The target was a DUF2019 domain-containing protein from Pseudobutyrivibrio, possibly a single domain of it. Its binding site was mostly helical, with exposed hydrophobic side chains among charged residues and adjoining loops.

Target sequence: MTKIKSIEEIISIFSDFAEIKRDVFEGGDYKKLNRYEKKLVKIFKSFEENEEYGYYCIDELLNSHDIVILNKVATYCLALNYRVDDAENILRNIRDSKECGMSSLEAKWSLESWKKNGKFVIYRI

Starting 65-residue minibinder: SEEEEARELIKFIRGVIILMGQFADQKDAKKPIKMKKAAKKALEAGDYDEARKIGEKLEEFLDSV

Predicted structure:
Amino acid sequence: MTKIKSIEEIISIFSDFAEIKRDVFEGGDYKKLNRYEKKLVKIFKSFEENEEYGYYCIDELLNSHDIVILNKVATYCLALNYRVDDAENILRNIRDSKECGMSSLEAKWSLESWKKNGKFVIYRI
Amino acid sequence: SEEEEARELIKFIRGVIILMGQFADQKDAKKPIKMKKAAKKALEAGDYDEARKIGEKLEEFLDSV
Repeated sequence: MTKIKSIEEIISIFSDFAEIKRDVFEGGDYKKLNRYEKKLVKIFKSFEENEEYGYYCIDELLNSHDIVILNKVATYCLALNYRVDDAENILRNIRDSKECGMSSLEAKWSLESWKKNGKFVIYRI
Repeated sequence: SEEEEARELIKFIRGVIILMGQFADQKDAKKPIKMKKAAKKALEAGDYDEARKIGEKLEEFLDSV
């Protein structure tokens, strides 16, 4: 039985992830980013296993004002086929933002991957 | 400064390489890796015109993928 994290813990992990990701793009240690990406994959798997829980957490995370969090959670929406129109709008807005830098490129590639494959893959194997 | 701009370009290319590694269908990162090496050489030589040209080529590459 997979232990379910509280919404507060989920928000905290995504907030830490966003800070770490921004730091890595400023030259910081990408090993820490890799560890957090693996943590987020485990969270995503728990959303796959527990649909109502996953949707609840995604809805709360989509209230974020942090574009790095929004960028990541929008891809979760695509991968789960949940709130797809909202996710596409979020990604288009980030893609088209002049001030989003690396997040803008990430959103562009997420949309292109989604369009090309007809699905969005969070993890392999 | 031009030196700082070259250092920022190198950090940006590194970020591109990292991000490309997270997208299986974005092709391999051979071109950005070569661009990063060239940008480092340009910075070491103080050739800031070459660094700017690399930045322009990177933007063209990013528009094409």

All structures and binding effects here are computed predictions, untested by experiment. Initially, the binder's first helix ran from the target's Val24–Tyr30 stretch past Met102 to Trp109, which the binder's following loop and third helix also touched. Each step mutated the reference, meaning the best binder so far.

The first step, Arg14Leu in the first helix, brought a large predicted loss of binding. Arginine had hydrogen-bonded to the backbone of target Val24 and Gly28 and rested against Gly27. Leucine, shorter and unable to donate side-chain hydrogen bonds, held no lasting contact.

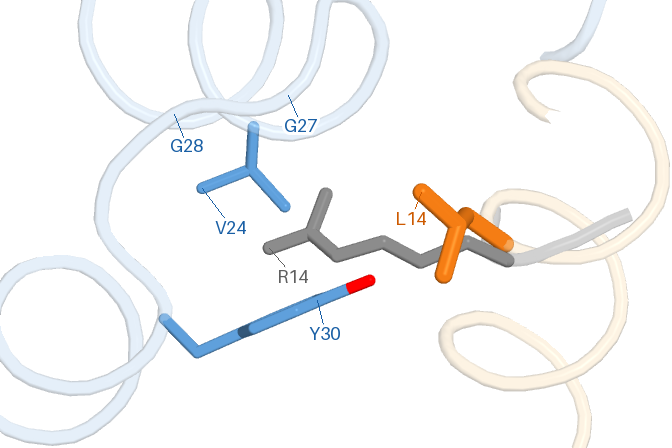
Arg14Leu near target Val24, Gly27, Gly28 and Tyr30, with the old side chain gray, the new one orange and target residues blue. Here and below, any dashes link polar atoms that lie close in one sampled model; a bond that most other predictions lack is treated as absent in the text.

Gln26Tyr, in the loop, left predicted binding about the same. Glutamine had leaned on target Trp109, while tyrosine found no steady partner, suggesting that the original contact contributed little.

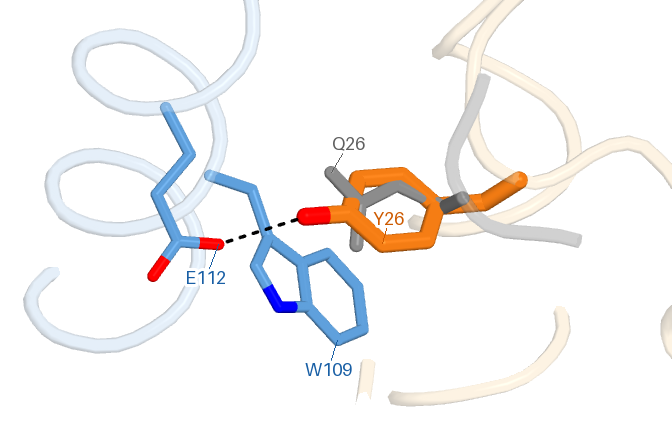
Gln26Tyr near target Trp109 and Glu112.

Together, Phe23Tyr in the loop and Leu62Phe in the third helix were predicted to diminish binding sharply. Phe23 had nestled among target Glu106, Trp109, Ser110 and Phe120, and Leu62 against Leu105 and Trp109. The variant could not be placed reliably, leaving either larger side chain a possible cause.

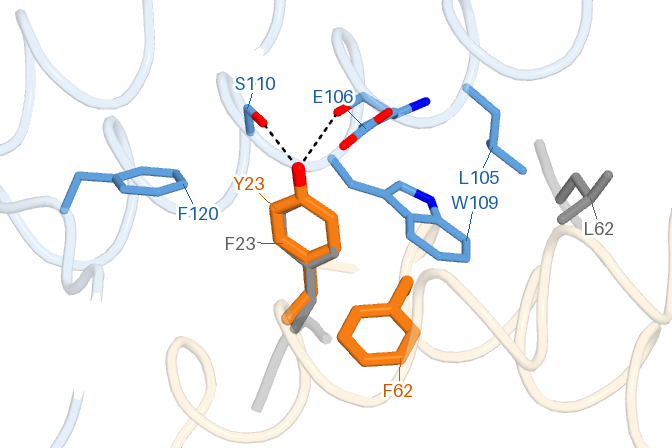
Phe23Tyr and Leu62Phe near target Leu105, Glu106, Trp109, Ser110 and Phe120.

Combining Val16Glu in the first helix with Gln26Tyr gave a large predicted loss, with no dependable binding arrangement. Since Gln26Tyr alone had been neutral, the likelier cause was the charge replacing a valine that had touched the target's hydrophobic Met102.

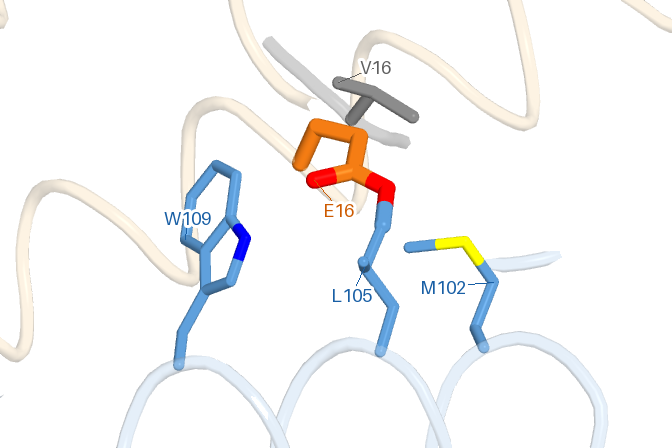
Val16Glu near target Met102, Leu105 and Trp109.

Val65Gln, at the binder's C-terminus, was predicted to improve binding and became the reference. Both side chains touched target Trp109, so the benefit may have arisen in the binder's loop, where Asp25 gained a salt bridge to target Arg124 and Gln26 a hydrogen bond to Ser113.

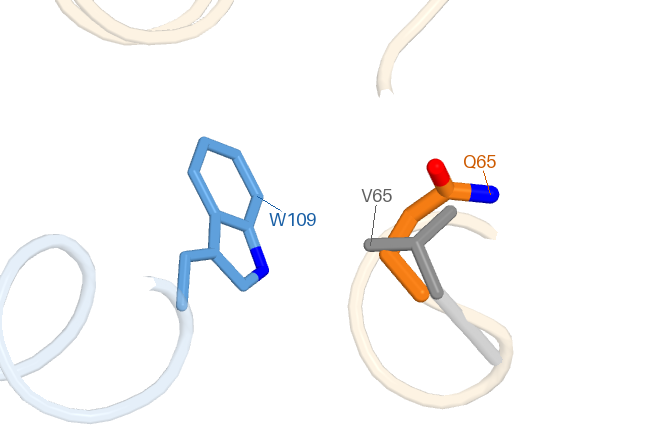
Val65Gln beside target Trp109.

Ile18Ser, in the first helix, was predicted to impair binding. Isoleucine had covered part of target Tyr30, whereas the small, polar serine only grazed Val24 and Leu33. Binder Lys11 also lost its salt bridge to target Glu26, so hydrophobic bulk at position 18 may have steadied neighboring contacts.

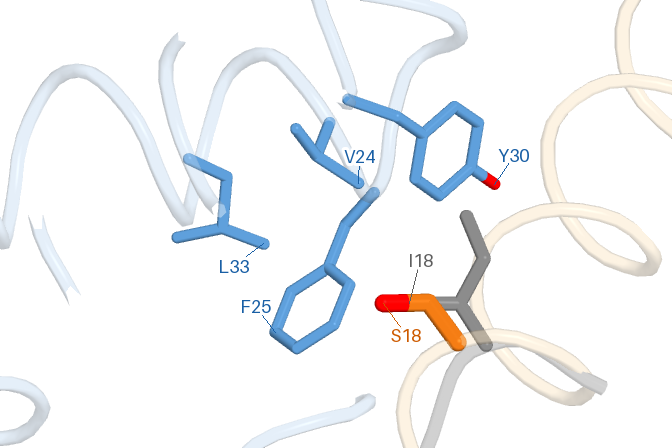
Ile18Ser near target Val24, Phe25, Tyr30 and Leu33.

Lengthening a loop side chain with Asp25Glu made little predicted difference. The salt bridge to target Arg124 gave way to hydrogen bonds with Ser113 and Asn117, apparently an even exchange.

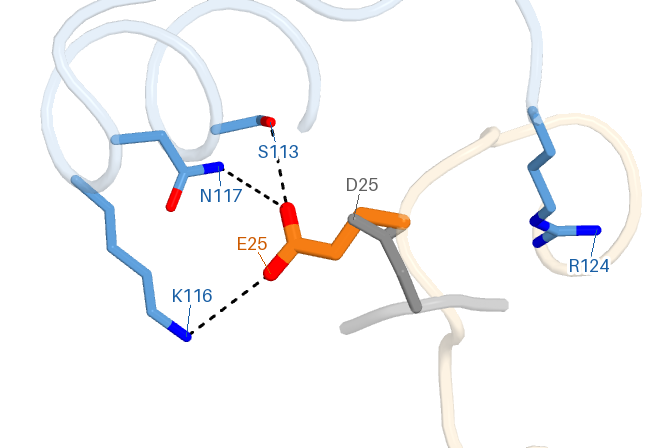
Asp25Glu near target Ser113, Lys116, Asn117 and Arg124.

A predicted loss followed Leu19Met in the first helix. Methionine touched target Met102, Leu105, Glu106 and Trp109 just as leucine had, but binder Gln22, Asp25 and Gln26 lost polar contacts. The unbranched chain may have seated the helix differently.

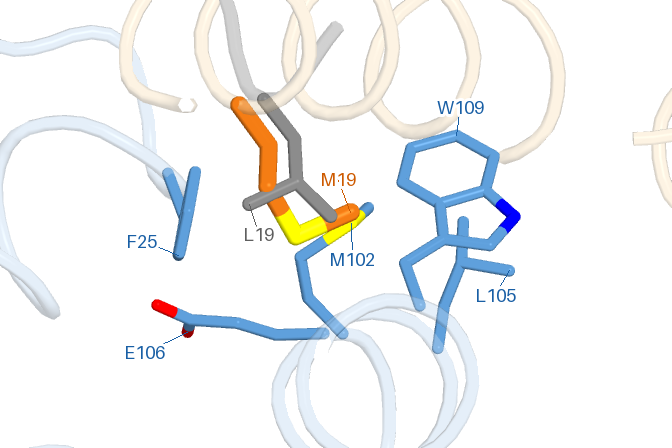
Leu19Met near target Phe25, Met102, Leu105, Glu106 and Trp109.

At the same position, Leu19Asp was predicted to diminish binding severely, and no trustworthy complex emerged. A carboxylate was probably costly to bury on this largely hydrophobic patch, especially beside the target's negatively charged Glu106.

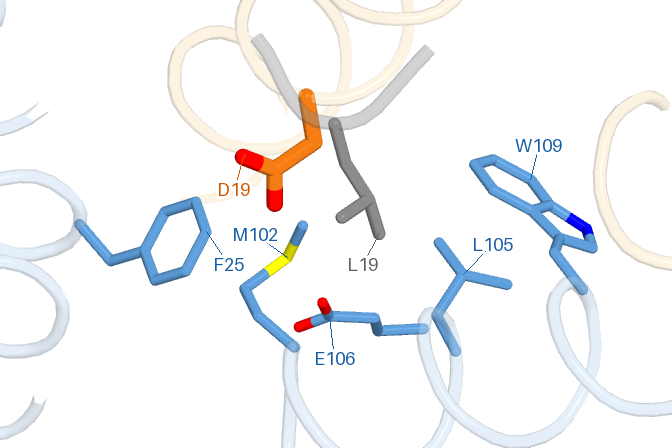
Leu19Asp laid onto the earlier design's pose, near target Phe25, Met102, Leu105, Glu106 and Trp109.

Gly15Asn in the first helix and Ala24Pro in the loop produced a predicted gain, and both were carried forward. Where glycine had scarcely reached the target, asparagine lay against Phe25 and Met102 and hydrogen-bonded to the Phe25 backbone. Proline only brushed target Arg124 but may have stiffened the loop. Neither mutation was tried alone.

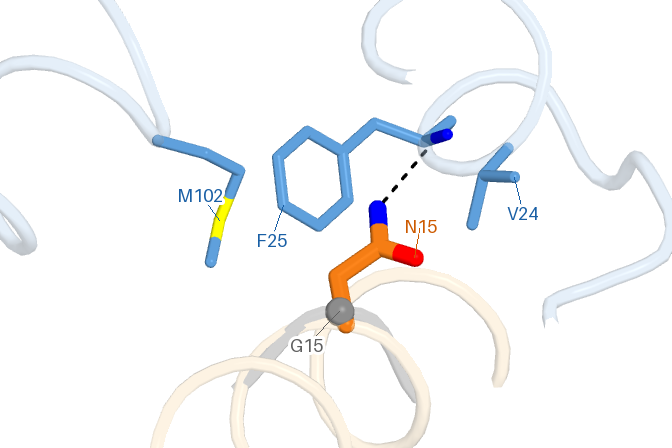
Gly15Asn near target Val24, Phe25 and Met102.

The loop mutations Pro24Glu and Lys27Tyr were jointly predicted to impair binding. Glutamate formed a salt bridge with target Arg124, while tyrosine kept lysine's contact with Trp109 and replaced its salt bridge to Glu112 with a hydrogen bond. These contacts did not clearly explain the outcome.

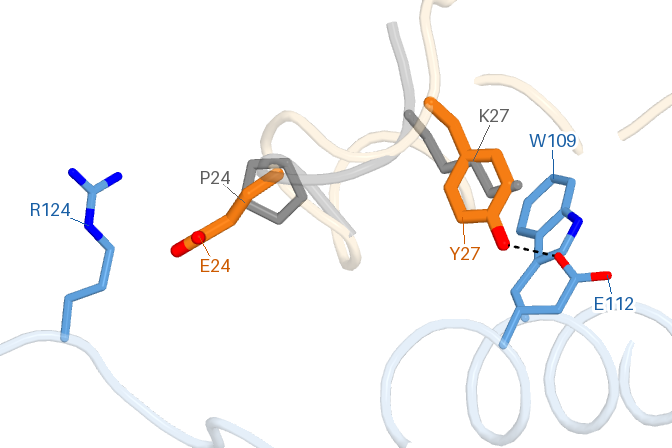
Pro24Glu and Lys27Tyr near target Trp109, Glu112 and Arg124.

Gln26Asn with Leu62Phe led to a large predicted loss. Position 26 stayed at the margin of the interface, but phenylalanine failed to keep leucine's contact with target Trp109, and binder Asp25 and Lys27 lost their salt bridges. The bulky ring may have fitted poorly, though its effect was not isolated.

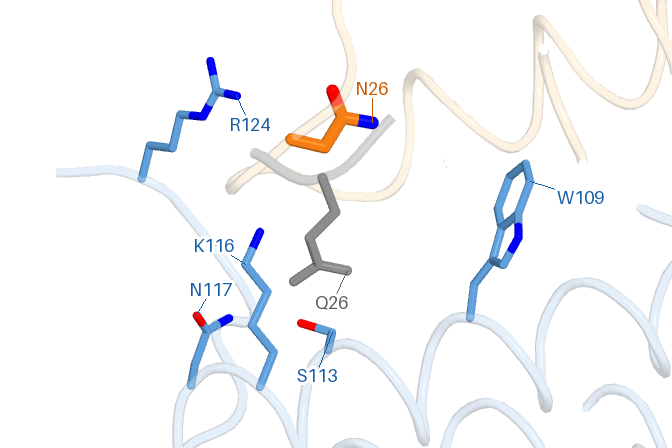
Gln26Asn near target Trp109, Ser113, Lys116, Asn117 and Arg124.

Gln26Ile and Lys27Leu were predicted to boost binding, making this pair part of the reference. Unlike the loosely engaged glutamine, isoleucine settled against target Trp109, Glu112, Ser113 and Lys116. Leucine stayed on Trp109, giving up lysine's salt bridge. Better packing plausibly outweighed the lost charge pairing, since even charged target residues offer nonpolar carbon along their side chains.

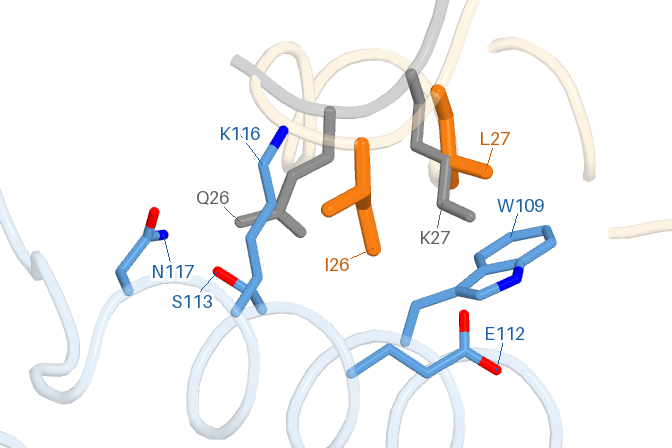
Gln26Ile and Lys27Leu near target Trp109, Glu112, Ser113, Lys116 and Asn117.

Next, Asp25Leu and Leu27Trp caused a steep predicted loss. Leucine could not reproduce aspartate's hydrogen bonds to target Ser113 and Asn117. Tryptophan still touched target Trp109, but binder Ile26 lost contact with Glu112 and Lys116. Lost polarity, added bulk or both may have unsettled the loop.

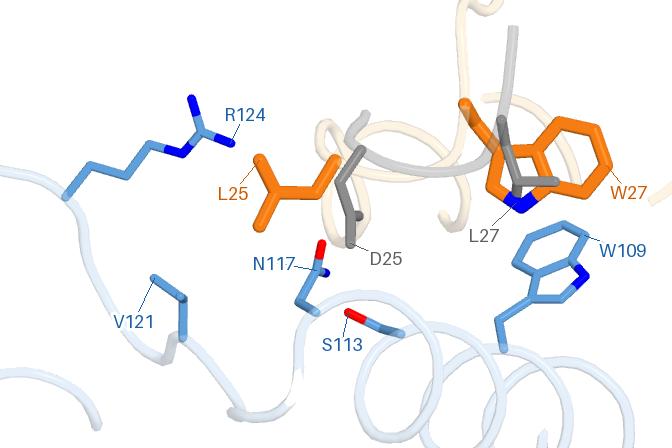
Asp25Leu and Leu27Trp near target Trp109, Ser113, Asn117, Val121 and Arg124.

Leu19Trp was predicted to impair binding greatly. The large ring kept target Met102 and Trp109 and reached Phe25, but left Glu106, while binder Leu62 came off Trp109. Alongside the methionine and aspartate results, this suggested that the position needed leucine's shape as well as its hydrophobicity.

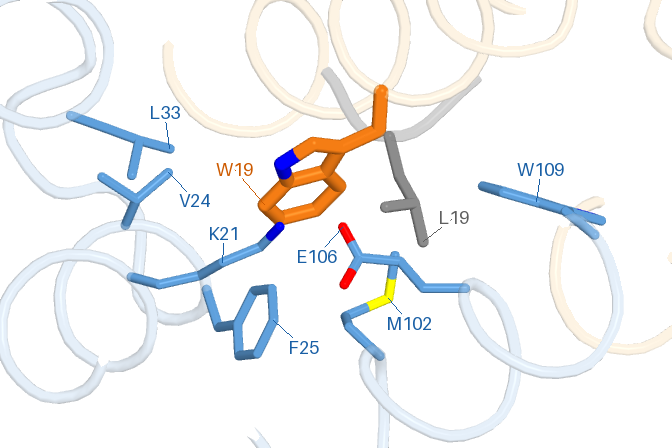
Leu19Trp near target Phe25, Met102, Glu106 and Trp109.

With Arg14His and Asn15Asp, predicted binding was essentially unchanged. Both original hydrogen-bonding links to the target backbone disappeared, but histidine rested on target Tyr30 and aspartate hydrogen-bonded to it. Binder Lys11 also switched from target Glu26 to the Val24 backbone. These substitutes may have supplied compensation that Arg14Leu lacked.

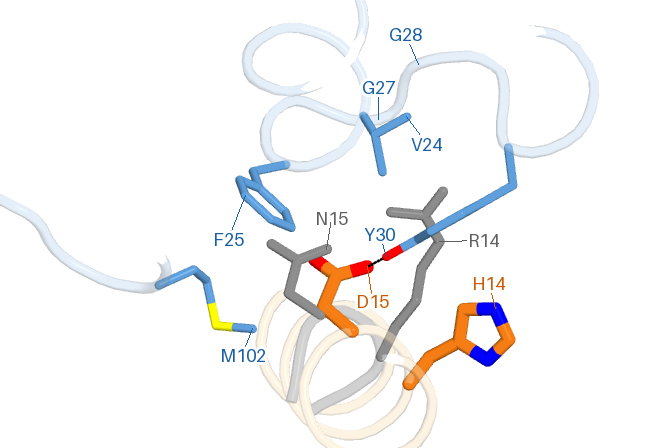
Arg14His and Asn15Asp near target Val24, Phe25, Gly27, Gly28 and Tyr30.

Phe23Tyr paired with Leu27Glu resulted in a large predicted loss. Tyrosine kept most of phenylalanine's contacts and added hydrogen bonds to target Ser110 and the Glu106 backbone, while glutamate abandoned Trp109. Burying a hydroxyl or placing a negative charge near target Glu112 could each have been costly.

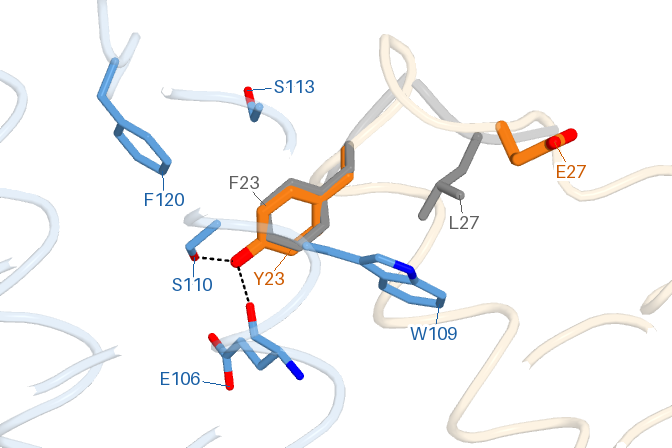
Phe23Tyr and Leu27Glu near target Glu106, Trp109, Ser110, Ser113 and Phe120.

Arg14Tyr and Pro24Asp were predicted to diminish binding. Tyrosine exchanged arginine's hydrogen bonds to the target backbone for contact with Tyr30, and binder Lys11 lost target Glu26. Aspartate gained a salt bridge to target Arg124, which apparently did not compensate.

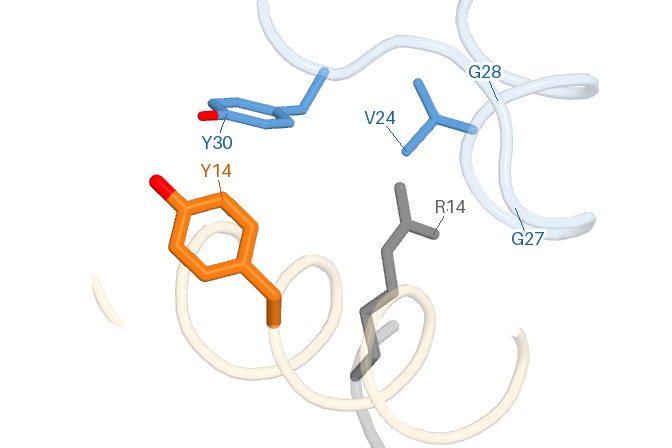
Arg14Tyr near target Val24, Gly27, Gly28 and Tyr30.

Asn15Pro gave a predicted loss. Proline touched target Val24 and Phe25 but could not donate asparagine's hydrogen bond, and binder Arg14 lost its bond to the Val24 backbone. Proline's tendency to distort helices may have contributed.

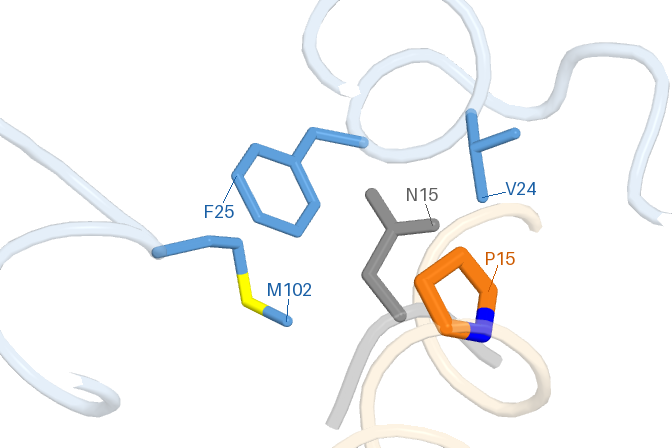
Asn15Pro near target Val24, Phe25 and Met102.

The best design overall carried Gly15Asn, Ala24Pro, Gln26Ile, Lys27Leu and Val65Gln. It had a confidently modeled interface and a large predicted gain in binding over the start.

Final sequence: SEEEEARELIKFIRNVIILMGQFPDILDAKKPIKMKKAAKKALEAGDYDEARKIGEKLEEFLDSQ

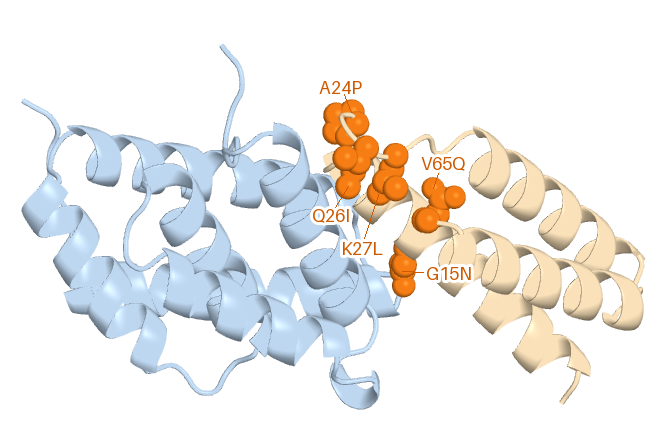
The final complex, with the target pale blue, the binder pale orange and side chains differing from the start as orange spheres.

For this target, the predictions favored closely fitting hydrophobic side chains around its Trp109 and Met102. On the binder, that meant leucine at 19, supported by Phe12, Met20, Phe23, Ile26, Leu27 and Leu62, with Ile18 covering target Tyr30. At the edges, they favored hydrogen-bonding side chains: binder Arg14 and Asn15 toward the target backbone around Val24–Gly28, with histidine and aspartate a comparable pair, and an acidic residue at 25 toward target Ser113 and Asn117.

The predictions disfavored methionine, aspartate or tryptophan at binder position 19, leucine at 14, serine at 18, proline at 15 and probably glutamate at 16. Tyrosine at 23, phenylalanine at 62, aromatic or acidic residues at 27 and acidic replacements for Pro24 appeared only in combinations predicted to impair binding, so those warnings were less certain. An added salt bridge or hydrogen bond was no guarantee of a predicted gain when the surrounding fit changed too.